Designing a minibinder against a Phytoplasma DUF2963 protein

The target is a DUF2963 domain-containing protein from Phytoplasma australiense, possibly just one domain of it.

Target sequence: MNYQKTFYYDDGKTKKFVVEYTPDGKKTKWNEYYSDGETIYYITEYHPETEEVIKQTNYNSDGKLTTEIFYDGDGETIDYIRKYNPQTGKLIKFTKYREDGETIDYITEFKYHPKTNKLIKTTGFSFDRKRIAFIYKHHPNGKLFKRTYYNSDGTINKK

The site lies mostly on target strands rich in aromatic residues, including F94, Y106, F110, F134 and Y136, with charged residues such as R82, K96 and R147 alongside. A 92-residue minibinder meets it mainly through its own strands.

Starting binder: MKIRVEVFGRSLDEKGSVLVIIFADGDLISVEMLKVTEETARLIRKIAERLPDATEEDEERAKKALTENVKRTVREKLGVDVTEDDIDVEVN

In silico complex, binder last:
Amino acid sequence: MNYQKTFYYDDGKTKKFVVEYTPDGKKTKWNEYYSDGETIYYITEYHPETEEVIKQTNYNSDGKLTTEIFYDGDGETIDYIRKYNPQTGKLIKFTKYREDGETIDYITEFKYHPKTNKLIKTTGFSFDRKRIAFIYKHHPNGKLFKRTYYNSDGTINKK
Amino acid sequence: MKIRVEVFGRSLDEKGSVLVIIFADGDLISVEMLKVTEETARLIRKIAERLPDATEEDEERAKKALTENVKRTVREKLGVDVTEDDIDVEVN
């Protein structure tokens, strides 16, 4: 059975963080709070055998999800990041990094209708950030109706 | 429920992971780097690069290889079990 421990600031009343453990004492989850001791600031998840960081989930001071950072197997190198609109909870950007964890490999952006909040467009960008790799368009009901793919020379890939 | 899977083959990295975007009845449910086998990676690259020897059989093999991973993601995200017939995979 996994177990958890709560740690407090010096006042002994305000939560600082809560840590979850495997039965053999390895960290699986770290829950960090804002200074109010009630609002989650970030959550870090660890591999149960290696204790390498797998994922960090970040929140704003209103308790809304802002980003998820995924690490590759070394627990230090960023693999990709998901970014959310904290007002709607919708995923707006996916950024994949190269092996160095610093150089952007590609980006996917998601656009939503301002009234219905339904997905209307998905755009994938290649390494140079100036070349669109694909565009998906969606009907107002969310159904995908058009896919456009671009060749490396910028021409449309006819399929 | 209808599951649409868009696989961006040009995203295939040296770790054998590829960008997968999954929709359920038109709603975005997942964007992830999906780890695949070396054989599946070879098929995905072949299809995405439009190599002259790429066949419809290559596309079906890639789709089948990806289906089990997609079923797992759908189960995790939505709590439902879907079949191969419910899943439409596109590799580009």
């Amino acid at each position: 059975m996994n177990y958890q421990k709560t740690f407090y600031y010096d006042d002994g009343k305000t939560k600082k963080f809560v840590v979850e453990y495997t039965p053999d004492g390895k960290k699986t989850k770290w829950n960090e709070y804002y200074s109010d001791g009630e609002t989650i600031y970030y959550i870090t998840e660890y591999h149960p055998e290696t204790e390498e960081v797998i994922k960090q989930t970040n929140y704003n001071s209103d308790g809304k999800l802002t980003t998820e950072i995924f690490y590759d197997g070394d627990g230090e190198t960023i693999d990709y990041i998901r970014k959310y609109n904290p007002q709607t909870g919708k995923l707006i950007k996916f950024t994949k990094y190269r092996e160095d964890g610093e150089t952007i490999d590609y980006i996917t952006e998601f656009k939503y209708h301002p009234k219905t909040n339904k997905l209307i467009k998905t755009t994938g960008f290649s390494f140079d950030r100036k070349r669109i790799a694909f565009i998906y368009k969606h009907h107002p009901n969310g159904k995908l109706f058009k896919r456009t793919y671009y060749n490396s020379d910028g021409t449309i890939n006819k399929k | 429920m209808k599951i649409r899977v868009e696989v961006f083959g040009r995203s295939l990295d040296e770790k054998g992971s590829v960008l997968v975007i999954i929709f359920a009845d038109g709603d975005l449910i997942s964007v992830e780097m999906l780890k695949v086998t070396e054989e599946t990676a070879r098929l995905i690259r072949k299809i995405a690069e439009r190599l002259p020897d790429a066949t419809e059989e290559d596309e079906e093999r890639a789709k089948k290889a990806l289906t089990e991973n997609v079923k797992r993601t759908v189960r995790e995200k939505l709590g439902v079990d879907v079949t191969e017939d419910d899943i439409d995979v596109e590799v580009n």

All structures and binding effects here are computed, and none is measured. Each step edits the binder and is compared with the working design, the best so far.

Step 1. Q: Suppose F23->H and R50->L enter the binder. What happens to binding? A: It probably weakens. On strand 2, F23 rests against target L119 and H138, while the more polar histidine keeps only H138. Loop residue R50 grazes target N157 and K159, and leucine settles against K159. Lost hydrophobic contact may be the cost, but the edits are not separated.

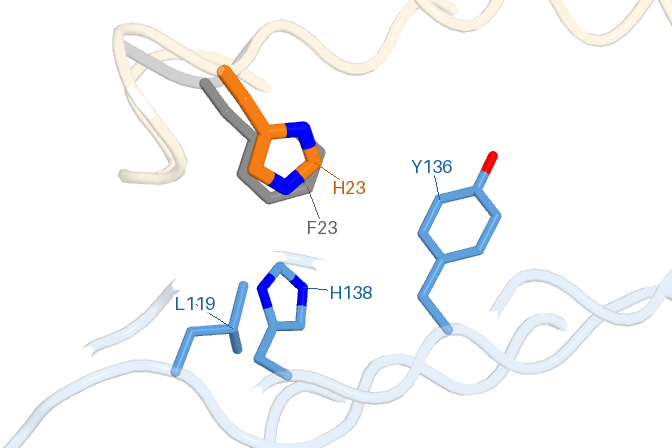
F23->H near target L119, Y136 and H138, with the old side chain gray, the new one orange and target residues blue. Throughout, dashed lines are the polar contacts of just the one model drawn; the discussion ignores those that don't recur across predictions.

Step 2. Q: Would N92->G give us a better binder? A: Yes, a better one is predicted. N92, at the end of strand 4, hydrogen-bonds to target Y149, which glycine hardly reaches. Meanwhile binder R10 gains hydrogen bonds to target Y106 and A133, so a small adjustment in fit may outweigh the loss. G92 joins the working design.

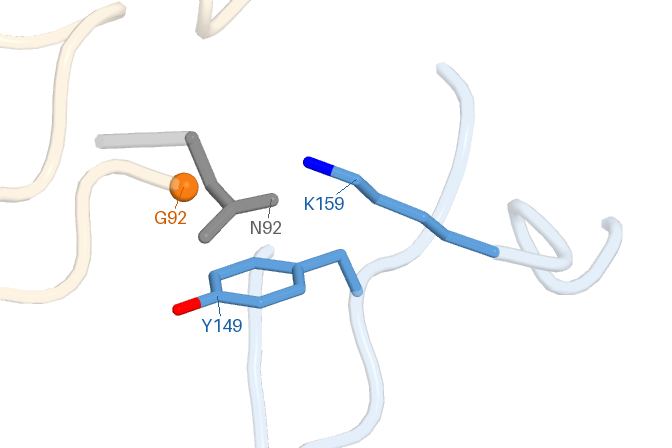
N92->G near target Y149 and K159.

Step 3. Q: Is binding impaired by F8->A with L28->F? A: Yes, severely, in the prediction. On strand 1, F8 lies against target Y106, A133 and F134, and alanine retains only F134. On strand 3, position 28 keeps target F110 but trades L91 for L119. Removing a ring from an aromatic patch is a plausible cause, though either edit could contribute.

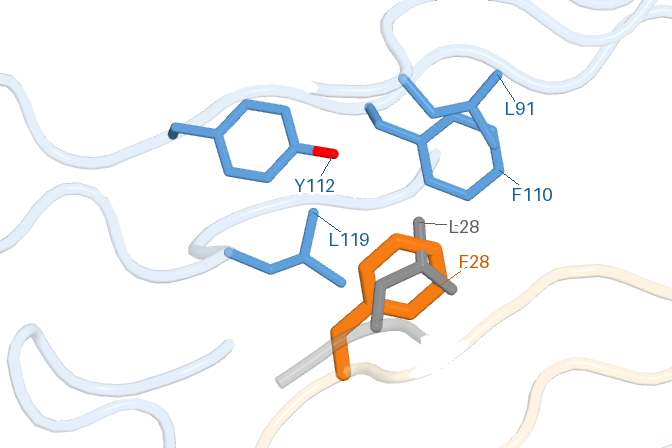
L28->F among target L91, F110, Y112 and L119.

Step 4. Q: Suppose we introduce G26->D and V31->A. How does binding respond? A: It likely improves. In its loop, D26 meets target G142 and K143, which glycine only brushes. On strand 3, A31 gives up valine's contacts with target L91 and F110 but keeps F94 and the backbone hydrogen bond to R82. Binder E32 gains a salt bridge to R82, perhaps because the strand sits more comfortably. Both edits are carried forward and share the credit.

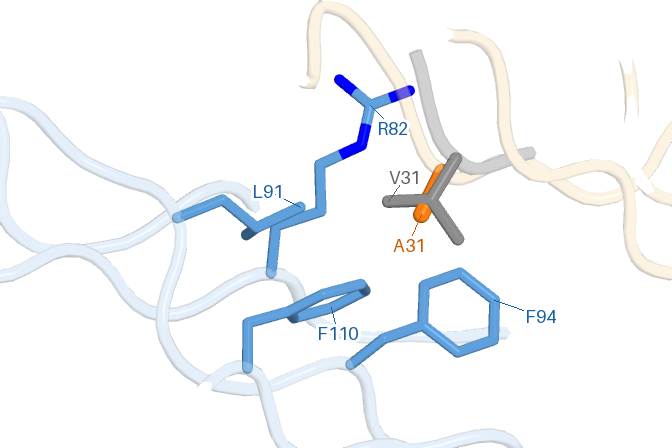
V31->A near target R82, L91, F94 and F110.

Step 5. Q: Would R10->Y with L19->W make a better binder? A: No, a far worse one is expected. Loop residue R10 hydrogen-bonds to target Y106 and Y150, whereas tyrosine finds no lasting partner. On strand 2, tryptophan leaves leucine's partner, target F94, for Y106, G124, S126, A133 and F134. Its bulk may intrude on binder F8, which loses target A133.

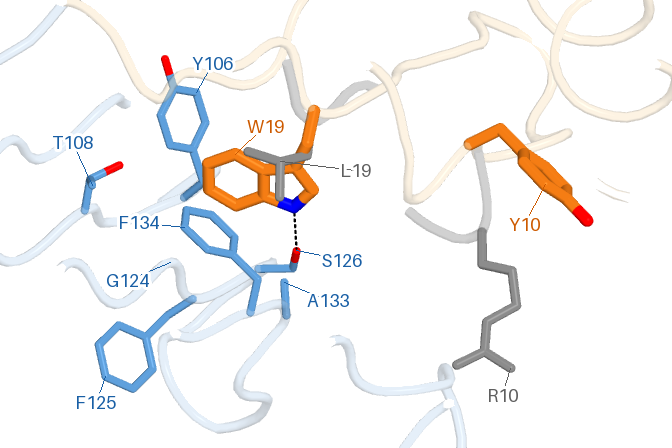
L19->W and R10->Y, with the old binder overlaid on the new pose, near target Y106, S126, A133 and F134.

Step 6. Q: Is binding impaired by I21->M? A: No, it is predicted to be preserved. This strand 2 position keeps target F110 and F134 and adds Y136. A flexible hydrophobic chain seems to serve about as well as the branched one, and I21 stays.

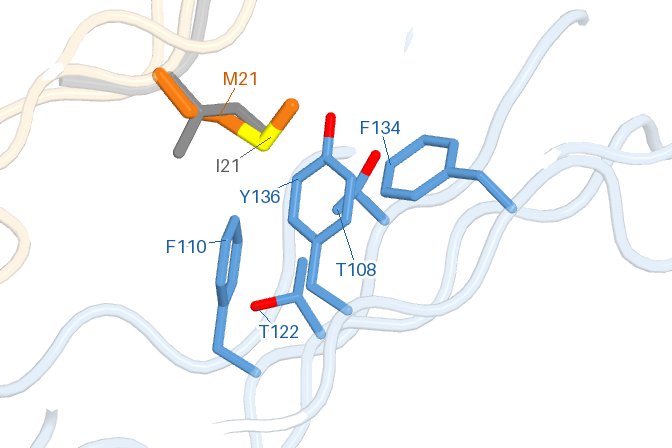
I21->M near target F110, F134 and Y136.

Step 7. Q: Suppose we make R4->E and V91->A. What becomes of binding? A: It probably weakens. On strand 1, R4 leans on target L144 but sits near the like charge of R147. Glutamate removes that pairing, yet only skims K143 and L144. On strand 4, position 91 loses its backbone hydrogen bond to target K159. These losses may outweigh any electrostatic relief.

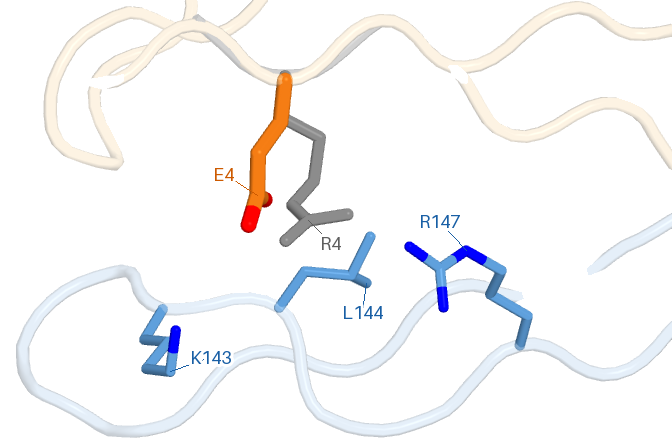
R4->E near target K143, L144 and R147.

Step 8. Q: Would I47->L give us a better binder? A: No, an equivalent one is predicted. On helix 1, isoleucine just reaches target K159, and leucine makes no persistent contact. A conservative swap at the margin apparently matters little.

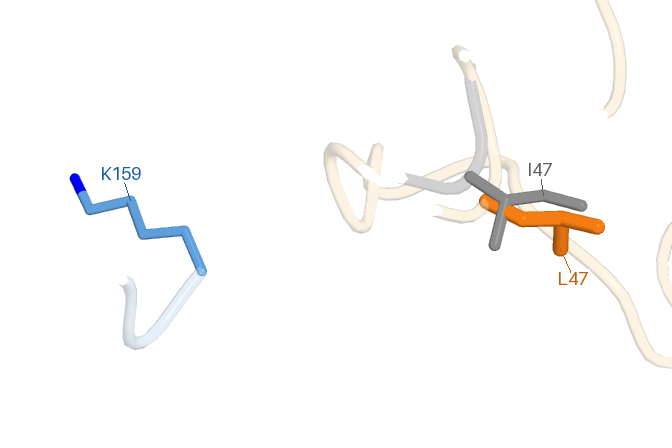
I47->L near target K159.

Step 9. Q: Is binding impaired by T67->A? A: No, computed binding holds. Neither side chain at this helix 2 position engages the target. Binder E90 and V91 lose their links to target K159, which suggests that these links are dispensable.

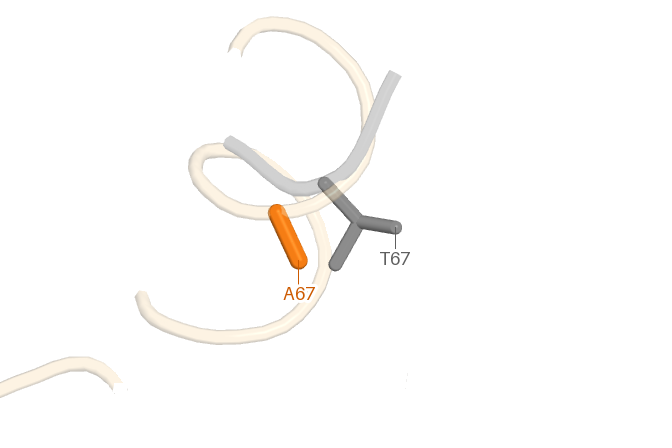
T67->A, with no target residue close enough to draw.

Step 10. Q: Suppose E14->R is introduced. What happens to binding? A: Probably little changes. In its loop, E14 sits near the like charge of target E99, and arginine forms a salt bridge there instead. Water may screen this pair enough to blunt the benefit, and the edit is not kept.

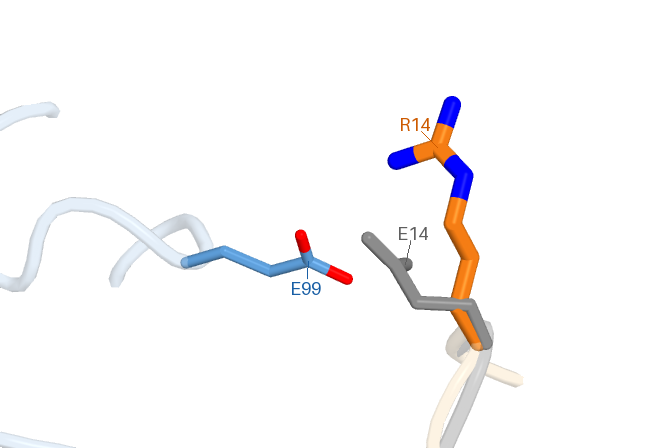
E14->R beside target E99.

Step 11. Q: Would D26->T with A31->V yield a better binder? A: No, the prediction is a worse one. T26 keeps target G142 and K143 and adds a hydrogen bond to K118. V31 regains target L91 and F110, but the salt bridge from binder E32 to target R82 disappears. This fits a preference for alanine at 31, although losing the aspartate could also matter.

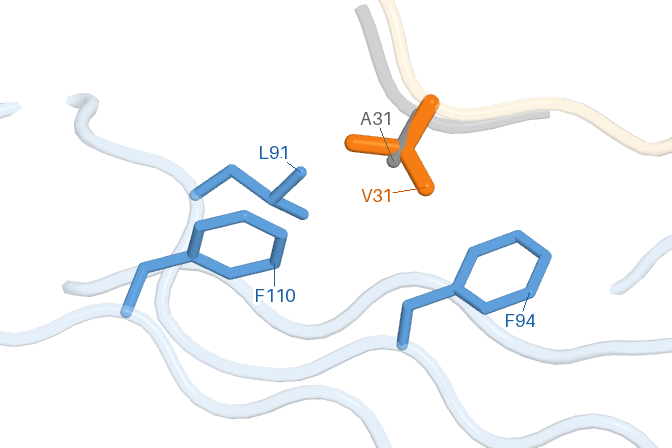
A31->V near target L91, F94 and F110.

Step 12. Q: Is binding impaired by A31->E? A: Yes, it is predicted to suffer. Glutamate keeps target R82 and F94, reaches F110 and hydrogen-bonds to T108. That bond probably cannot repay placing a charge among aromatic rings. Alanine remains.

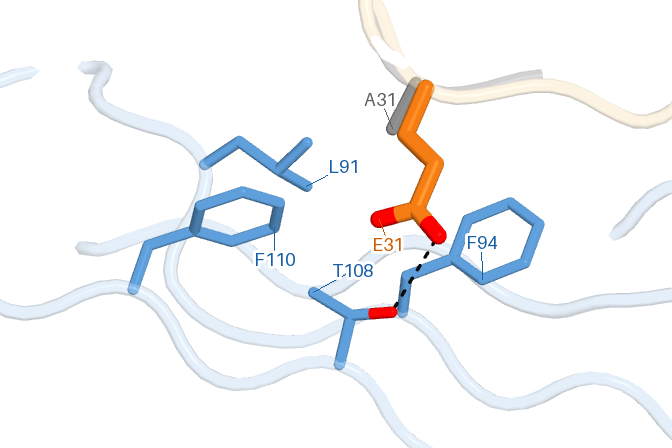
A31->E among target L91, F94, T108 and F110.

Step 13. Q: Suppose V7->W and E14->R come together. How does binding fare? A: It likely weakens sharply. R14 again bridges to target E99. On strand 1, V7 grazes target Y149, while tryptophan has no stable target contact. Since E14->R alone is neutral, suspicion falls on W7. It may distort the sheet, as binder E6, F8 and I21 lose target L144, A133 and F134, respectively.

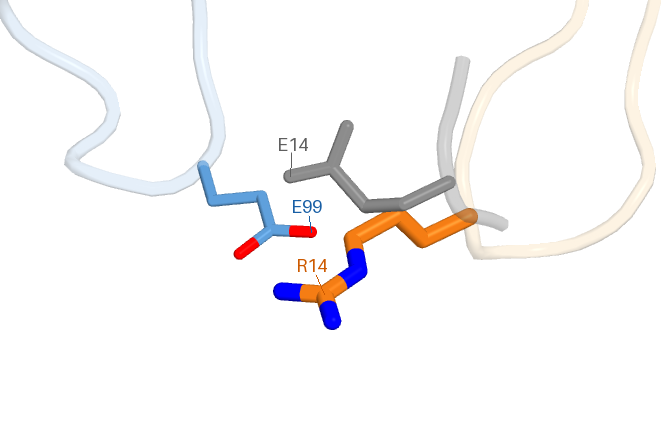
E14->R next to target E99.

Step 14. Q: Would R50->G give us a better binder? A: No, it is expected to be about equal. R50 now lies along target N157, K158 and K159 and hydrogen-bonds to the K158 backbone. Glycine gives all this up, but also removes a like charge near K159. Either these effects cancel or this tail of the target contributes little.

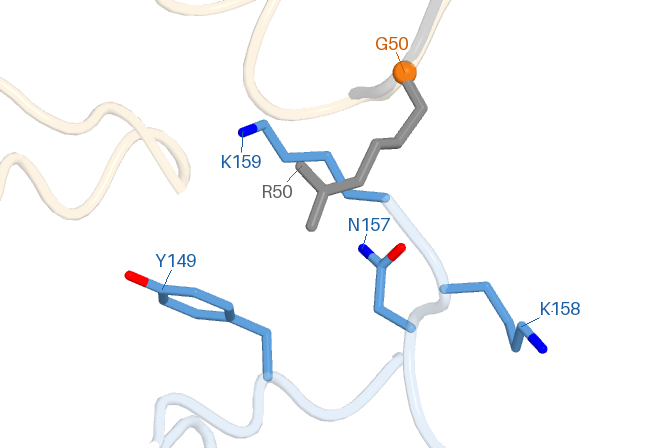
R50->G near target Y149, N157, K158 and K159.

Step 15. Q: Is binding impaired by R10->Y with R50->F? A: Yes, modelled binding falls. This time Y10 nestles against target Y106, S126, A133 and F134, but arginine's hydrogen bonds are again gone. F50 keeps target N157 and K159 and loses K158. Tyrosine at 10 is in both this setback and step 5, so it is suspect, though never tested alone.

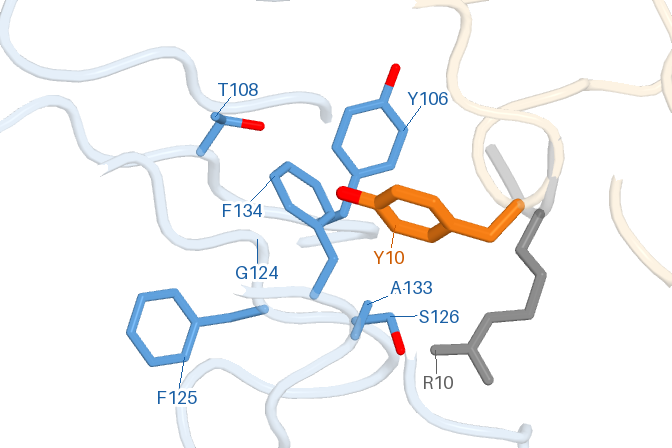
R10->Y near target Y106, S126, A133 and F134.

Step 16. Q: Suppose we introduce E6->M and R10->E. What does binding do? A: It probably changes little. On strand 1, E6 touches target Y136 and L144 and forms a salt bridge with R147, whereas methionine lies against F134, Y136 and Y149. E10 exchanges arginine's hydrogen bonds for one to target S126 and salt bridges to R129 and R131. New contacts may offset the old, and neither edit is kept.

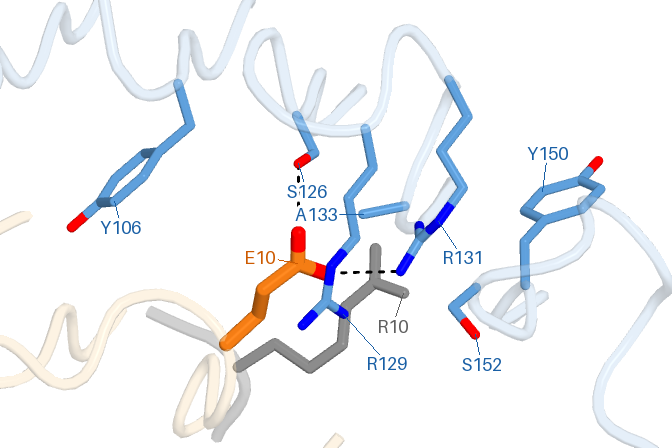
R10->E near target Y106, S126, R129 and R131.

Step 17. Q: Would E6->Q with I21->L make a better binder? A: No, a much worse one is predicted. Glutamine keeps only target Y136, losing L144 and the R147 salt bridge. Leucine keeps target F110 but loses F134. Unlike the methionines tried at these positions, neither finds a replacement partner, which may explain the drop.

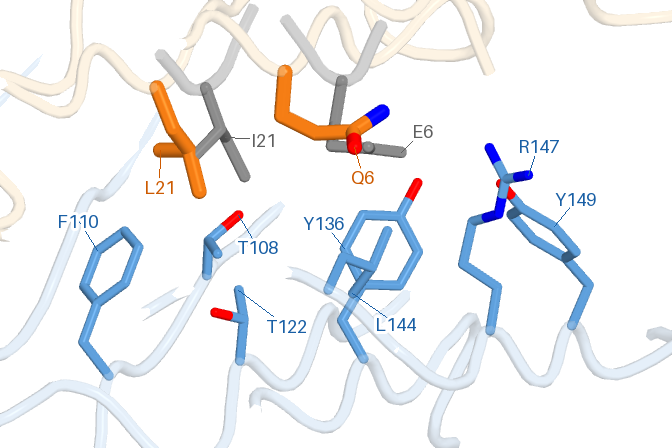
E6->Q and I21->L near target F110, Y136, L144 and R147.

The best design carries G26->D, V31->A and N92->G, and is predicted to bind far better than the start, with a confidently modelled interface.

Final binder: MKIRVEVFGRSLDEKGSVLVIIFADDDLISAEMLKVTEETARLIRKIAERLPDATEEDEERAKKALTENVKRTVREKLGVDVTEDDIDVEVG

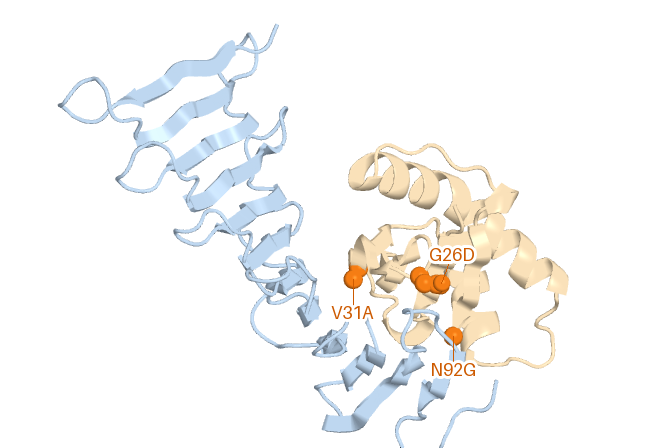
The final complex, with the target pale blue, the binder pale orange and side chains that differ from the start as orange spheres.

What does this target want? The predictions favor a hydrophobic binder sheet, with F8, L19, I21, F23, L28 and M33 covering the target's aromatic strands. That picture rests mostly on contacts and paired edits, and M33 is never varied. Position 21 accepts isoleucine or methionine, both of which reach target F134. Small side chains are favored at 31, beside the backbone bond to target R82, and at 92. Aspartate at 26 is favored in combination with A31.

Around this core, the predictions support binder E6 paired with target R147 and binder R10 making hydrogen bonds, though M6 with E10 does about as well. Binder positions 14, 47, 50 and 67 tolerate the single edits tried without gain. The predictions argue against glutamate at 31 and tryptophan at 7 and, less directly, against tryptophan at 19, tyrosine at 10 and removing the ring at 8. Above all, they favor a good fit across the sheet over added contacts at any one position.